The target was an ArsR family transcriptional regulator from Eubacteriales, represented by a sequence that may cover only one domain of the protein. The binder was a 79-residue minibinder.

Target sequence: MDDVKMIHSITEPTRFRILRLLFEHHYCVRALAKKLDISESAVSQHMRILRECGIVHGEKMGYQVHYRIERERLTRLFDGMAERLCAYPKGGKVTEQCTCEFMPECLCRGKRA

Starting binder sequence: SSEERRERRMRRYMREIRRLLRELERLVENGESPEEIRRVKKKALSLAFRFIFEFYDDGDEELMEFLSDAFEFLEDVNQ

The predicted pose of the binder on its target:
Amino acid sequence: MDDVKMIHSITEPTRFRILRLLFEHHYCVRALAKKLDISESAVSQHMRILRECGIVHGEKMGYQVHYRIERERLTRLFDGMAERLCAYPKGGKVTEQCTCEFMPECLCRGKRA
Amino acid sequence: SSEERRERRMRRYMREIRRLLRELERLVENGESPEEIRRVKKKALSLAFRFIFEFYDDGDEELMEFLSDAFEFLEDVNQ
Repeated sequence: MDDVKMIHSITEPTRFRILRLLFEHHYCVRALAKKLDISESAVSQHMRILRECGIVHGEKMGYQVHYRIERERLTRLFDGMAERLCAYPKGGKVTEQCTCEFMPECLCRGKRA
Repeated sequence: SSEERRERRMRRYMREIRRLLRELERLVENGESPEEIRRVKKKALSLAFRFIFEFYDDGDEELMEFLSDAFEFLEDVNQ
């Protein structure tokens, strides 16, 4: 799973709320629908997306499937983000000159404050 | 209650983040290797991102101050 796609999947407002609930307890679709005040069908669609990106898994408990967070997958995402920030060059000051690869064509370089 | 469990988890995260920041400060003051400093900084950042994801509440001034101080320190270290 691409990290950008994972981030998009887990930050959608309803899915974000689902994940916050699952941090505290495991729930079935009906319970999640009740806590979120949305349809079971809507929850099922969100759970499909979260399952496909690997952030939750279902366990059968009688006739119901209960969902739990894949904590290790989240840890890998956050570790990767931390690694990228640690590798990012300490930001030099934003200078009065544009230094991007388009600077020869860039109109912003002609202006002085 | 579930609210009490959530609060205990939140405080545990805050204590661990503070511990890592103190360790990082000590490493910098002692002139430890850049590799060791980066390792601890990465660990602290990862935990802070997880903490935000689980507990972020912009209406909680104490929480927001904690996060601001933590990230300000982490951004400045080993630059």

The site was mostly helical. It comprised target residues between Ile10 and Tyr27, together with Lys35 and a later stretch from Arg71 to Lys90, and it presented both hydrophobic and charged side chains. All structures were computed, and every effect reported here reflects a model's assessment of the interface rather than a measurement.

The starting design had no reliably modelled binding pose. Each mutant was made from the best design at that point, the current lead, and was compared with it. All mutations were in the binder.

## Mutant 1: position 50

The p.Arg50Trp mutation left predicted binding about the same. It replaced a positive side chain in helix 2 with a large aromatic one, but neither version could be placed on the target with confidence, so no contacts could be compared. The starting design remained the current lead.

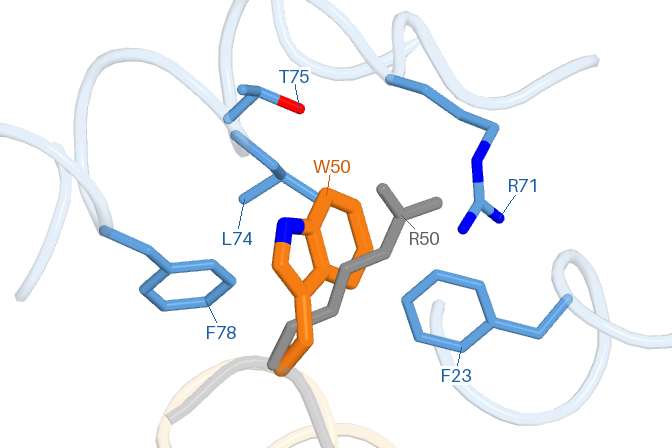
The p.Arg50Trp mutation near target Phe23, Arg71, Leu74, Thr75 and Phe78, with the old side chain gray, the new one orange and target residues blue. In every panel, a dashed line is a polar contact in that particular model; a bond that most other predictions lack is treated as absent in the text.

## Mutant 2: positions 38, 53 and 54

Combining p.Arg38Lys, p.Phe53Asp and p.Glu54Leu gave a mutant predicted to bind more weakly. Within helix 2, these mutations exchanged one basic residue for another, an aromatic ring for an acid, and an acid for a hydrophobic group. The pose remained uncertain, leaving no structural explanation, and the mutant was dropped.

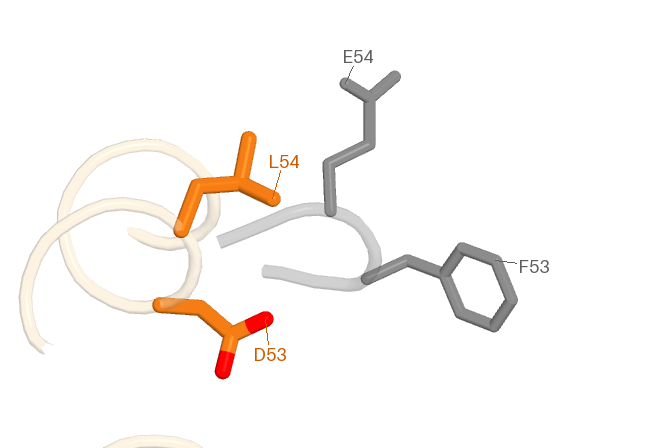
The p.Phe53Asp and p.Glu54Leu mutations, with the old binder laid onto the new pose and no target residue near enough to draw.

## Mutant 3: position 64

With p.Met64Glu, the binder was predicted to bind more tightly. A defined pose emerged, with helices 1 and 2 against the target. Glu64 itself, in helix 3, made no consistent contact with the target, so the benefit was presumably indirect and the contacts did not explain it. This mutant became the current lead.

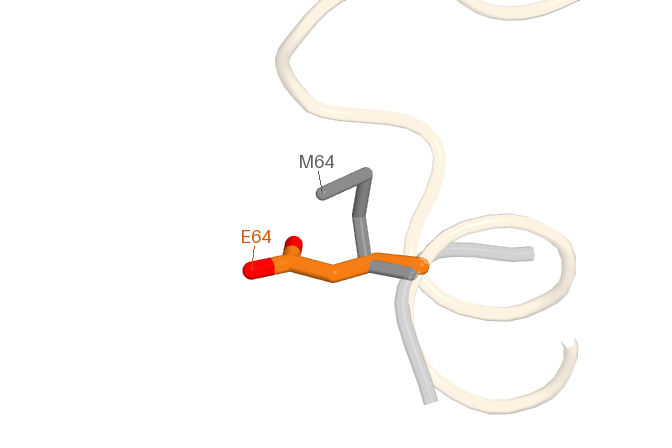
The p.Met64Glu mutation, with no target residue near enough to draw.

## Mutant 4: positions 6, 45 and 46

Weaker binding was predicted for p.Arg6Tyr, p.Leu45Ile and p.Ser46Asn together. In the current lead, Arg6 of helix 1 lay against target Glu24, close to the like charge of target Arg20. In helix 2, Leu45 rested on target Ala82 and Leu85, while Ser46 hydrogen-bonded to target Asp79, including its backbone. The mutant lacked a dependable pose and was discarded. A β-branched isoleucine or a longer asparagine may have fitted poorly, but the effects could not be separated.

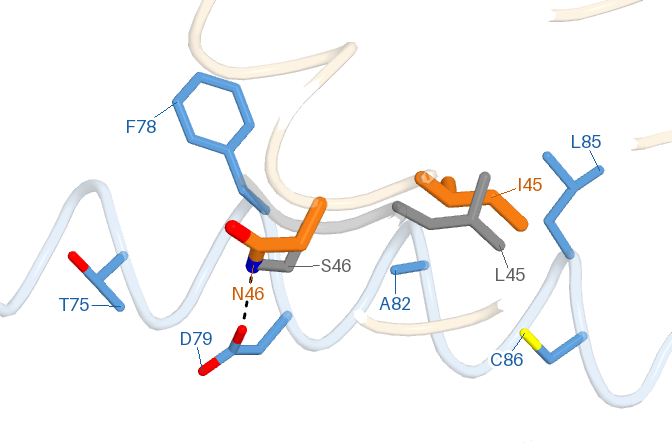
The p.Ser46Asn and p.Leu45Ile mutations near target Asp79, Ala82 and Leu85.

## Mutant 5: positions 41, 49 and 54

A mutant carrying p.Lys41Pro, p.Phe49Tyr and p.Glu54Lys was predicted to bind far more weakly. Lys41 had contacted target Cys86, and Phe49 had covered target Phe78, Met81 and Ala82. Glu54 had lain against target Phe23 and hydrogen-bonded through its backbone to target Arg20. The pose became uncertain, and each mutation was a plausible cause: proline disrupts helices, tyrosine added a hydroxyl at a hydrophobic patch, and lysine brought positive charge near target arginines. None was retained.

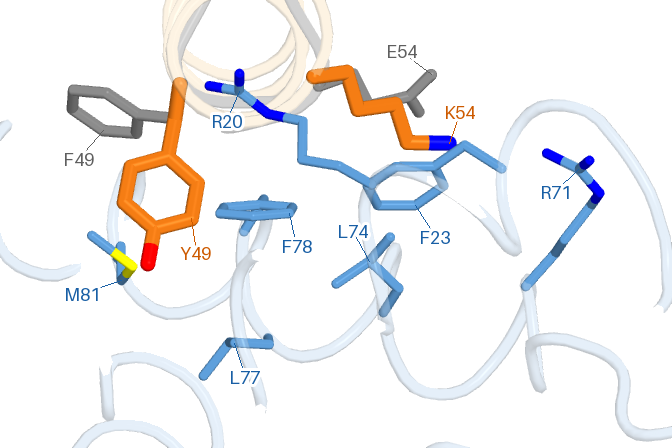
The p.Phe49Tyr and p.Glu54Lys mutations laid onto the earlier design's pose, near target Arg20, Phe23, Arg71, Phe78 and Met81.

## Mutant 6: positions 5, 49 and 52

Predicted binding also fell sharply with p.Arg5Lys, p.Phe49Tyr and p.Ile52Val. Arg5, in helix 1, had only grazed target Glu24. Ile52, in helix 2, had bonded to target Arg20 through its backbone, which valine could in principle also do. No reliable pose was obtained. Suspicion therefore fell on Tyr49, shared with mutant 5, although neither mutant isolated it. The current lead was unchanged.

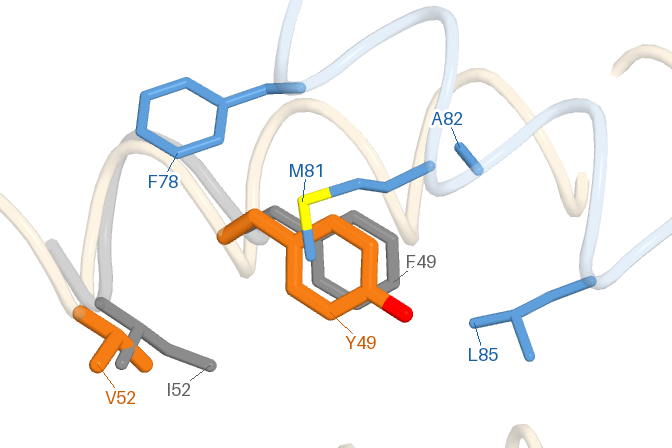
The p.Phe49Tyr and p.Ile52Val mutations, with target Phe78, Met81, Ala82 and Leu85.

## Mutant 7: position 53

On its own, p.Phe53Arg was predicted to make the design bind far more weakly. Phe53 had sat among target Ile10, Phe16, Leu19, Phe23 and Phe78, with its backbone hydrogen-bonded to target Arg20. With arginine, the binder could no longer be positioned with confidence. Placing a charge in this hydrophobic pocket was probably costly, because little there could replace the water that normally surrounds it. Phe53 was kept.

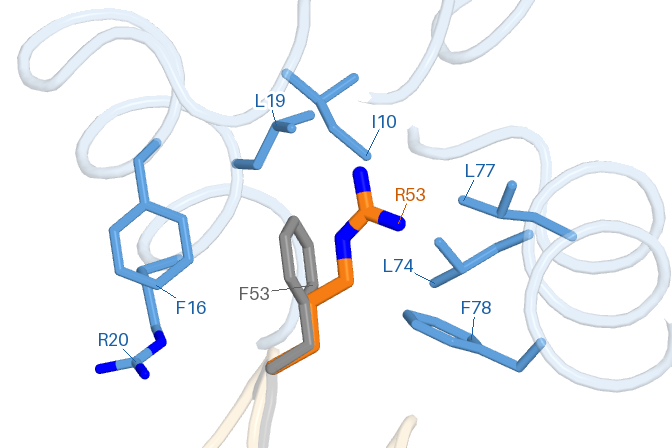
The p.Phe53Arg mutation laid onto the earlier design's pose, among target Ile10, Phe16, Leu19, Arg20 and Phe78.

## Mutant 8: position 49

The p.Phe49Leu mutant was predicted to bind more tightly. Leucine preserved the contacts with target Phe78 and Met81 but gave up the one with target Ala82. The gain thus involved no new partner for this residue. A smaller side chain that was still hydrophobic may have let helix 2 settle more comfortably against the target. The mutation was carried forward.

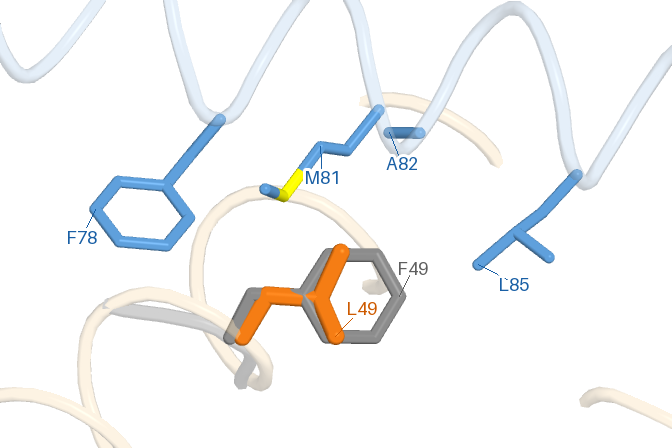
The p.Phe49Leu mutation beside target Phe78, Met81, Ala82 and Leu85.

## Mutant 9: position 50

Tighter binding was predicted after p.Arg50Gln. Arg50 had hydrogen-bonded to target Thr75 and leaned on target Phe78, but it also lay near the positive target Arg71. Neutral glutamine kept both interactions and packed against Thr75 as well. Target Arg71, meanwhile, gained a hydrogen bond from binder Tyr13 and a salt bridge with binder Glu54. Relief of charge repulsion was the likely explanation, and this mutant became the current lead.

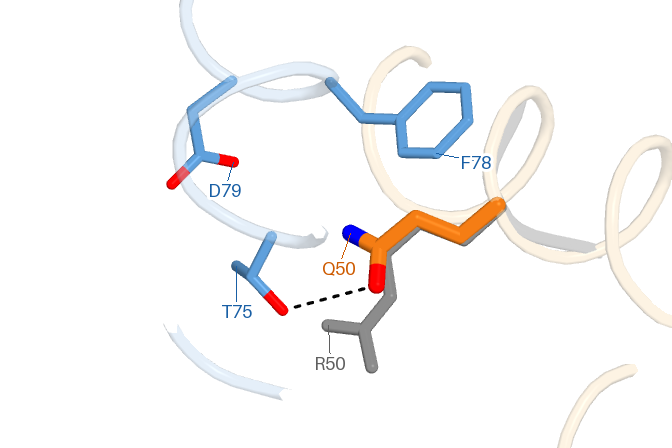
The p.Arg50Gln mutation beside target Thr75, Phe78 and Asp79.

## Mutant 10: position 9

The binder with p.Arg9Lys was predicted to bind more weakly. Arg9, in helix 1, had packed against target Phe23 and formed a salt bridge with target Glu24. Lysine did neither, hydrogen-bonding to the Phe23 backbone while staying near the like charge of target Arg71. Binder Lys42 also lost contact with target Cys86, and the backbone of binder Ile52 lost its bond to target Arg20. Arginine's reach and flat guanidinium group apparently mattered beyond its charge, and Arg9 was kept.

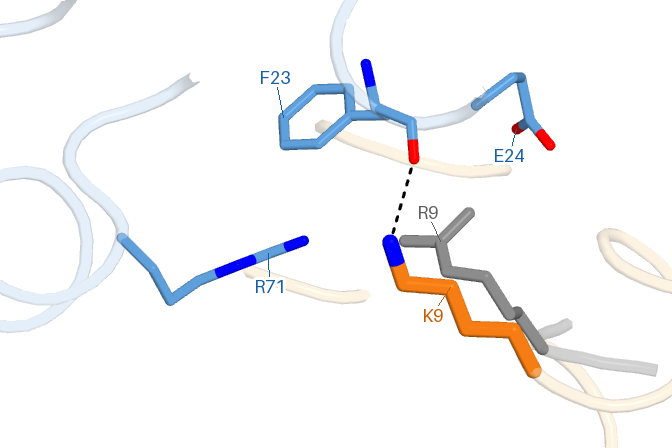
The p.Arg9Lys mutation near target Phe23, Glu24 and Arg71.

## Mutant 11: position 49

For p.Leu49Ala, the prediction was much weaker binding. Alanine still touched target Phe78 but no longer reached target Met81, and binder Leu45, a helical turn away, lost its contacts with target Ala82 and Leu85. Although the step from phenylalanine to leucine had helped, a methyl group seemed too small to fill this space and support the neighbouring packing. Leu49 stayed.

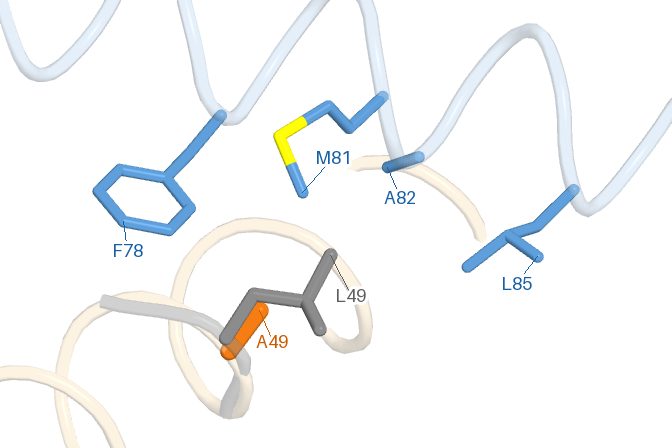
The p.Leu49Ala mutation beside target Phe78, Met81, Ala82 and Leu85.

## Mutant 12: position 54

Introducing p.Glu54Met weakened predicted binding. Methionine retained the backbone bond to target Arg20 and the contact with target Phe23, but could not form the salt bridge with target Arg71. Binder Arg9 also lost its salt bridge with target Glu24, and binder Gln50 came away from target Thr75. New contacts from binder Ser2 to target Glu24, and from binder Arg9 and Tyr13 to target Phe23, apparently did not compensate in this background. The mutant was not taken forward.

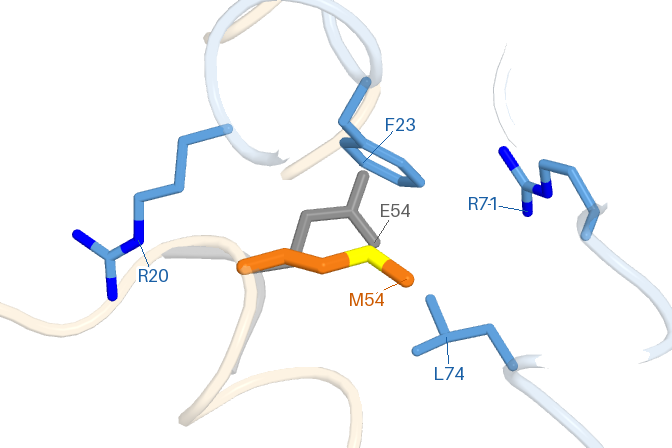
The p.Glu54Met mutation near target Arg20, Phe23, Arg71 and Leu74.

## Mutant 13: positions 2, 54 and 76

Together, p.Ser2Tyr, p.Glu54Trp and p.Asp76Gln produced a design predicted to bind more tightly. Ser2, in helix 1, had scarcely reached target Glu24, whereas Tyr2 packed against target Leu21 and Glu24 and hydrogen-bonded to the backbone of target Arg20. Trp54 gave up the salt bridge with target Arg71 but spread across target Leu19, Arg20, Phe23, Ile69 and Leu74. Position 76, in helix 3, had no lasting target contact in either form.

Elsewhere, binder Arg9 and Tyr13 gained contacts with target Phe23, binder Leu49 traded target Phe78 for Ala82, and binder Gln50 left target Thr75. The added packing plausibly outweighed the lost polar interactions, but no single mutation could be credited. All three entered the current lead.

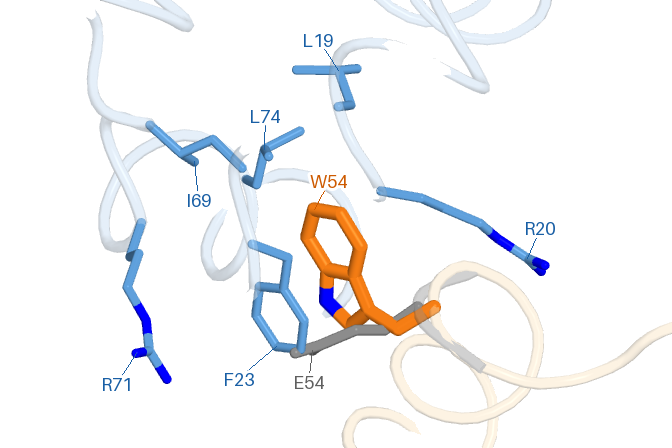
The p.Glu54Trp mutation among target Leu19, Arg20, Phe23, Ile69, Arg71 and Leu74.

## Mutant 14: position 57

Predicted binding was essentially unchanged by p.Asp57Glu. Both acids formed a salt bridge with target Arg20 from the loop after helix 2, which suggested that the loop could accommodate the extra methylene group. The current lead kept Asp57.

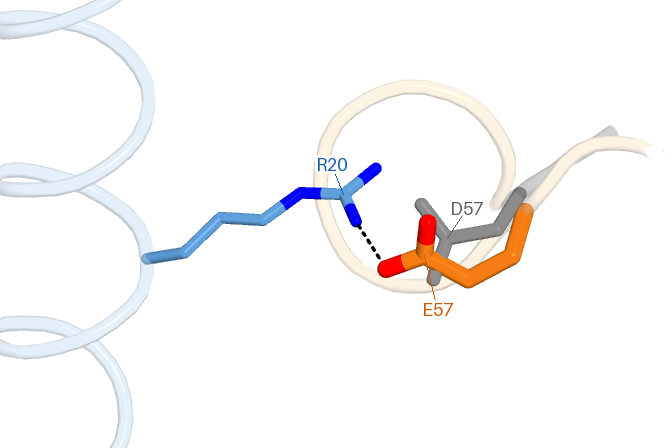
The p.Asp57Glu mutation beside target Arg20.

## Mutant 15: positions 38, 52 and 54

The combination of p.Arg38Leu, p.Ile52Asn and p.Trp54Met was predicted to bind more tightly. Arg38 had only brushed target Glu83 and Cys86, whereas Leu38 packed against the nonpolar Cys86. Asn52 lacked the earlier backbone bond to target Arg20 and made only marginal contact with it. Met54 kept its own backbone bond to Arg20 and its packing on target Arg20, Phe23 and Leu74, but did not reach target Leu19 or Ile69.

Binder Arg5 and Arg9 gained packing on target His25 and Glu24, respectively, and binder Leu49 returned from target Ala82 to Phe78. Since Met54 had been unfavourable in mutant 12, either its effect depended on the background or the other mutations supplied the gain. This mutant became the current lead.

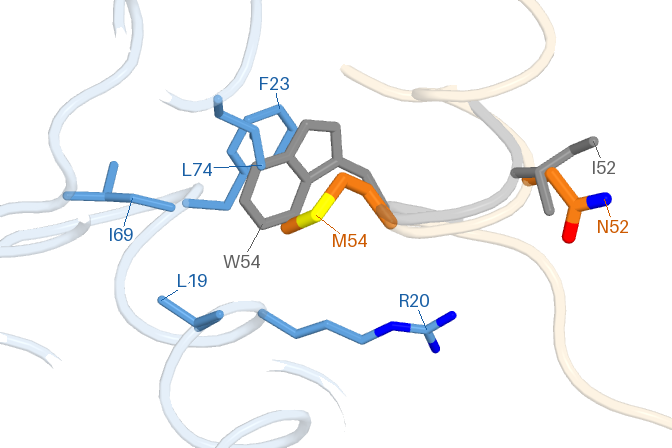
The p.Trp54Met and p.Ile52Asn mutations near target Leu19, Arg20, Phe23, Ile69 and Leu74.

## Mutant 16: position 49

With p.Leu49Tyr alone, the design was predicted to bind far more weakly. Tyrosine extended beyond leucine's contact with target Phe78 to reach target Met81, Ala82 and Leu85. However, binder Leu45 lost target Ala82 and Leu85, and binder Gln50 lost target Leu74. The bulkier ring probably displaced its neighbours while bringing a hydroxyl onto a hydrophobic surface, consistent with mutants 5 and 6. Broader contact by one residue did not make a better interface, and Leu49 was retained.

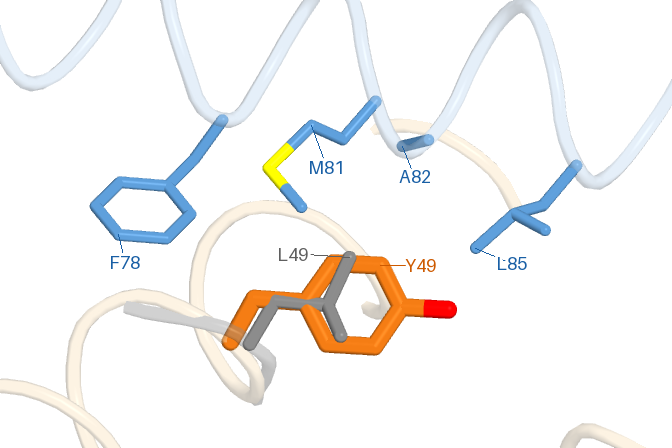
The p.Leu49Tyr mutation beside target Phe78, Met81, Ala82 and Leu85.

## Mutant 17: position 79

The p.Gln79Glu mutant was predicted to bind about as tightly as the current lead. The binder's C-terminal Gln79 had hydrogen-bonded to the backbone of target Cys86, while glutamate made no persistent contact. This peripheral bond therefore seemed to contribute little. The mutation was not adopted.

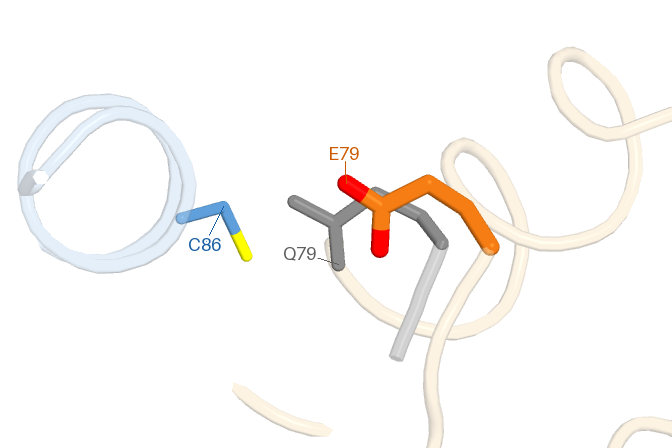
The p.Gln79Glu mutation near target Cys86.

## Mutant 18: positions 2, 9 and 53

A large drop in predicted binding followed p.Tyr2Val, p.Arg9Gly and p.Phe53Leu. Val2 lost tyrosine's contacts with target Arg20, Leu21 and Glu24 and only skimmed target Tyr27. Gly9 lost the packing on target Phe23 and the salt bridge with target Glu24. Leu53 still contacted target Phe16, Arg20 and Phe78, but not target Ile10.

Binder Arg6, Gln50 and Met54 also lost packing on target Glu24, Leu74 and Arg20, respectively, although the backbone of binder Phe55 gained a bond to Arg20. Shrinking these side chains probably loosened both helices' hold on the target, but their individual shares were unknown. The mutant was discarded.

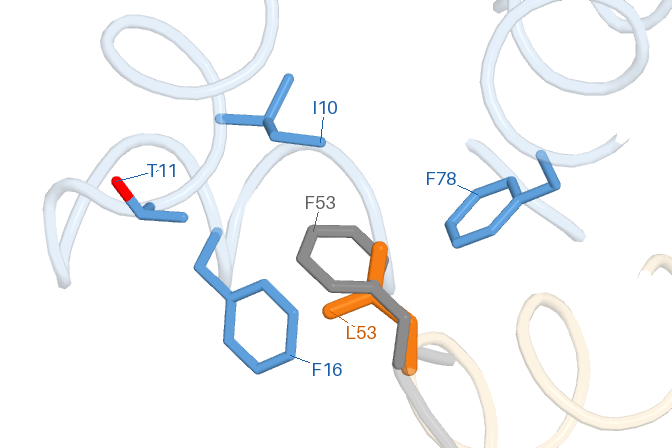
The p.Phe53Leu mutation among target Ile10, Thr11, Phe16 and Phe78.

## Final design

Mutant 15 was the best design overall. It had a confidently modelled interface and was predicted to bind far more tightly than the starting design. Relative to the start, it carried p.Ser2Tyr, p.Arg38Leu, p.Phe49Leu, p.Arg50Gln, p.Ile52Asn, p.Glu54Met, p.Met64Glu and p.Asp76Gln.

Final binder sequence: SYEERRERRMRRYMREIRRLLRELERLVENGESPEEILRVKKKALSLALQFNFMFYDDGDEELEEFLSDAFEFLEQVNQ

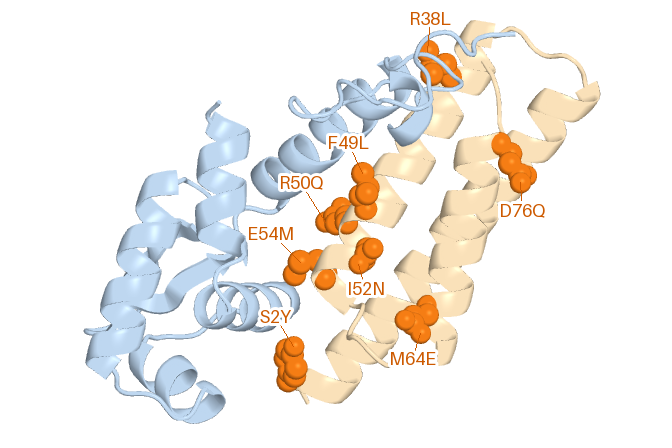
The whole final complex, with the target pale blue, the binder pale orange and side chains that differ from the start shown as orange spheres.

## Requirements of the site

The predictions favored a hydrophobic face on binder helix 2. Its clearest requirements were Phe53, against target Ile10, Phe16 and Phe78, and a medium-sized aliphatic residue at position 49, where leucine surpassed phenylalanine, alanine and tyrosine. Binder Leu45 on target Ala82 and Leu85, and Leu38 on target Cys86, extended this face, although neither was tested alone. Position 54 accommodated methionine or tryptophan near target Phe23 and Leu74, but both helped, if at all, only alongside other mutations.

Around this core, the predictions favored neutral glutamine over arginine at binder position 50, and arginine over lysine at position 9, facing target Phe23 and Glu24. Either acid at position 57 paired with target Arg20, which also bonded to the binder backbone at positions 53, 54 and 56. The best design further placed Tyr2 against target Leu21 and Glu24, Lys42 in a salt bridge with target Glu83, and Ser46 in hydrogen bonds with target Asp79. Glu64 was favored despite lying outside the interface.

The predictions argued against a charge at position 53, a very small or a bulky polar side chain at position 49, and mutations that gained contacts at the expense of neighbouring packing.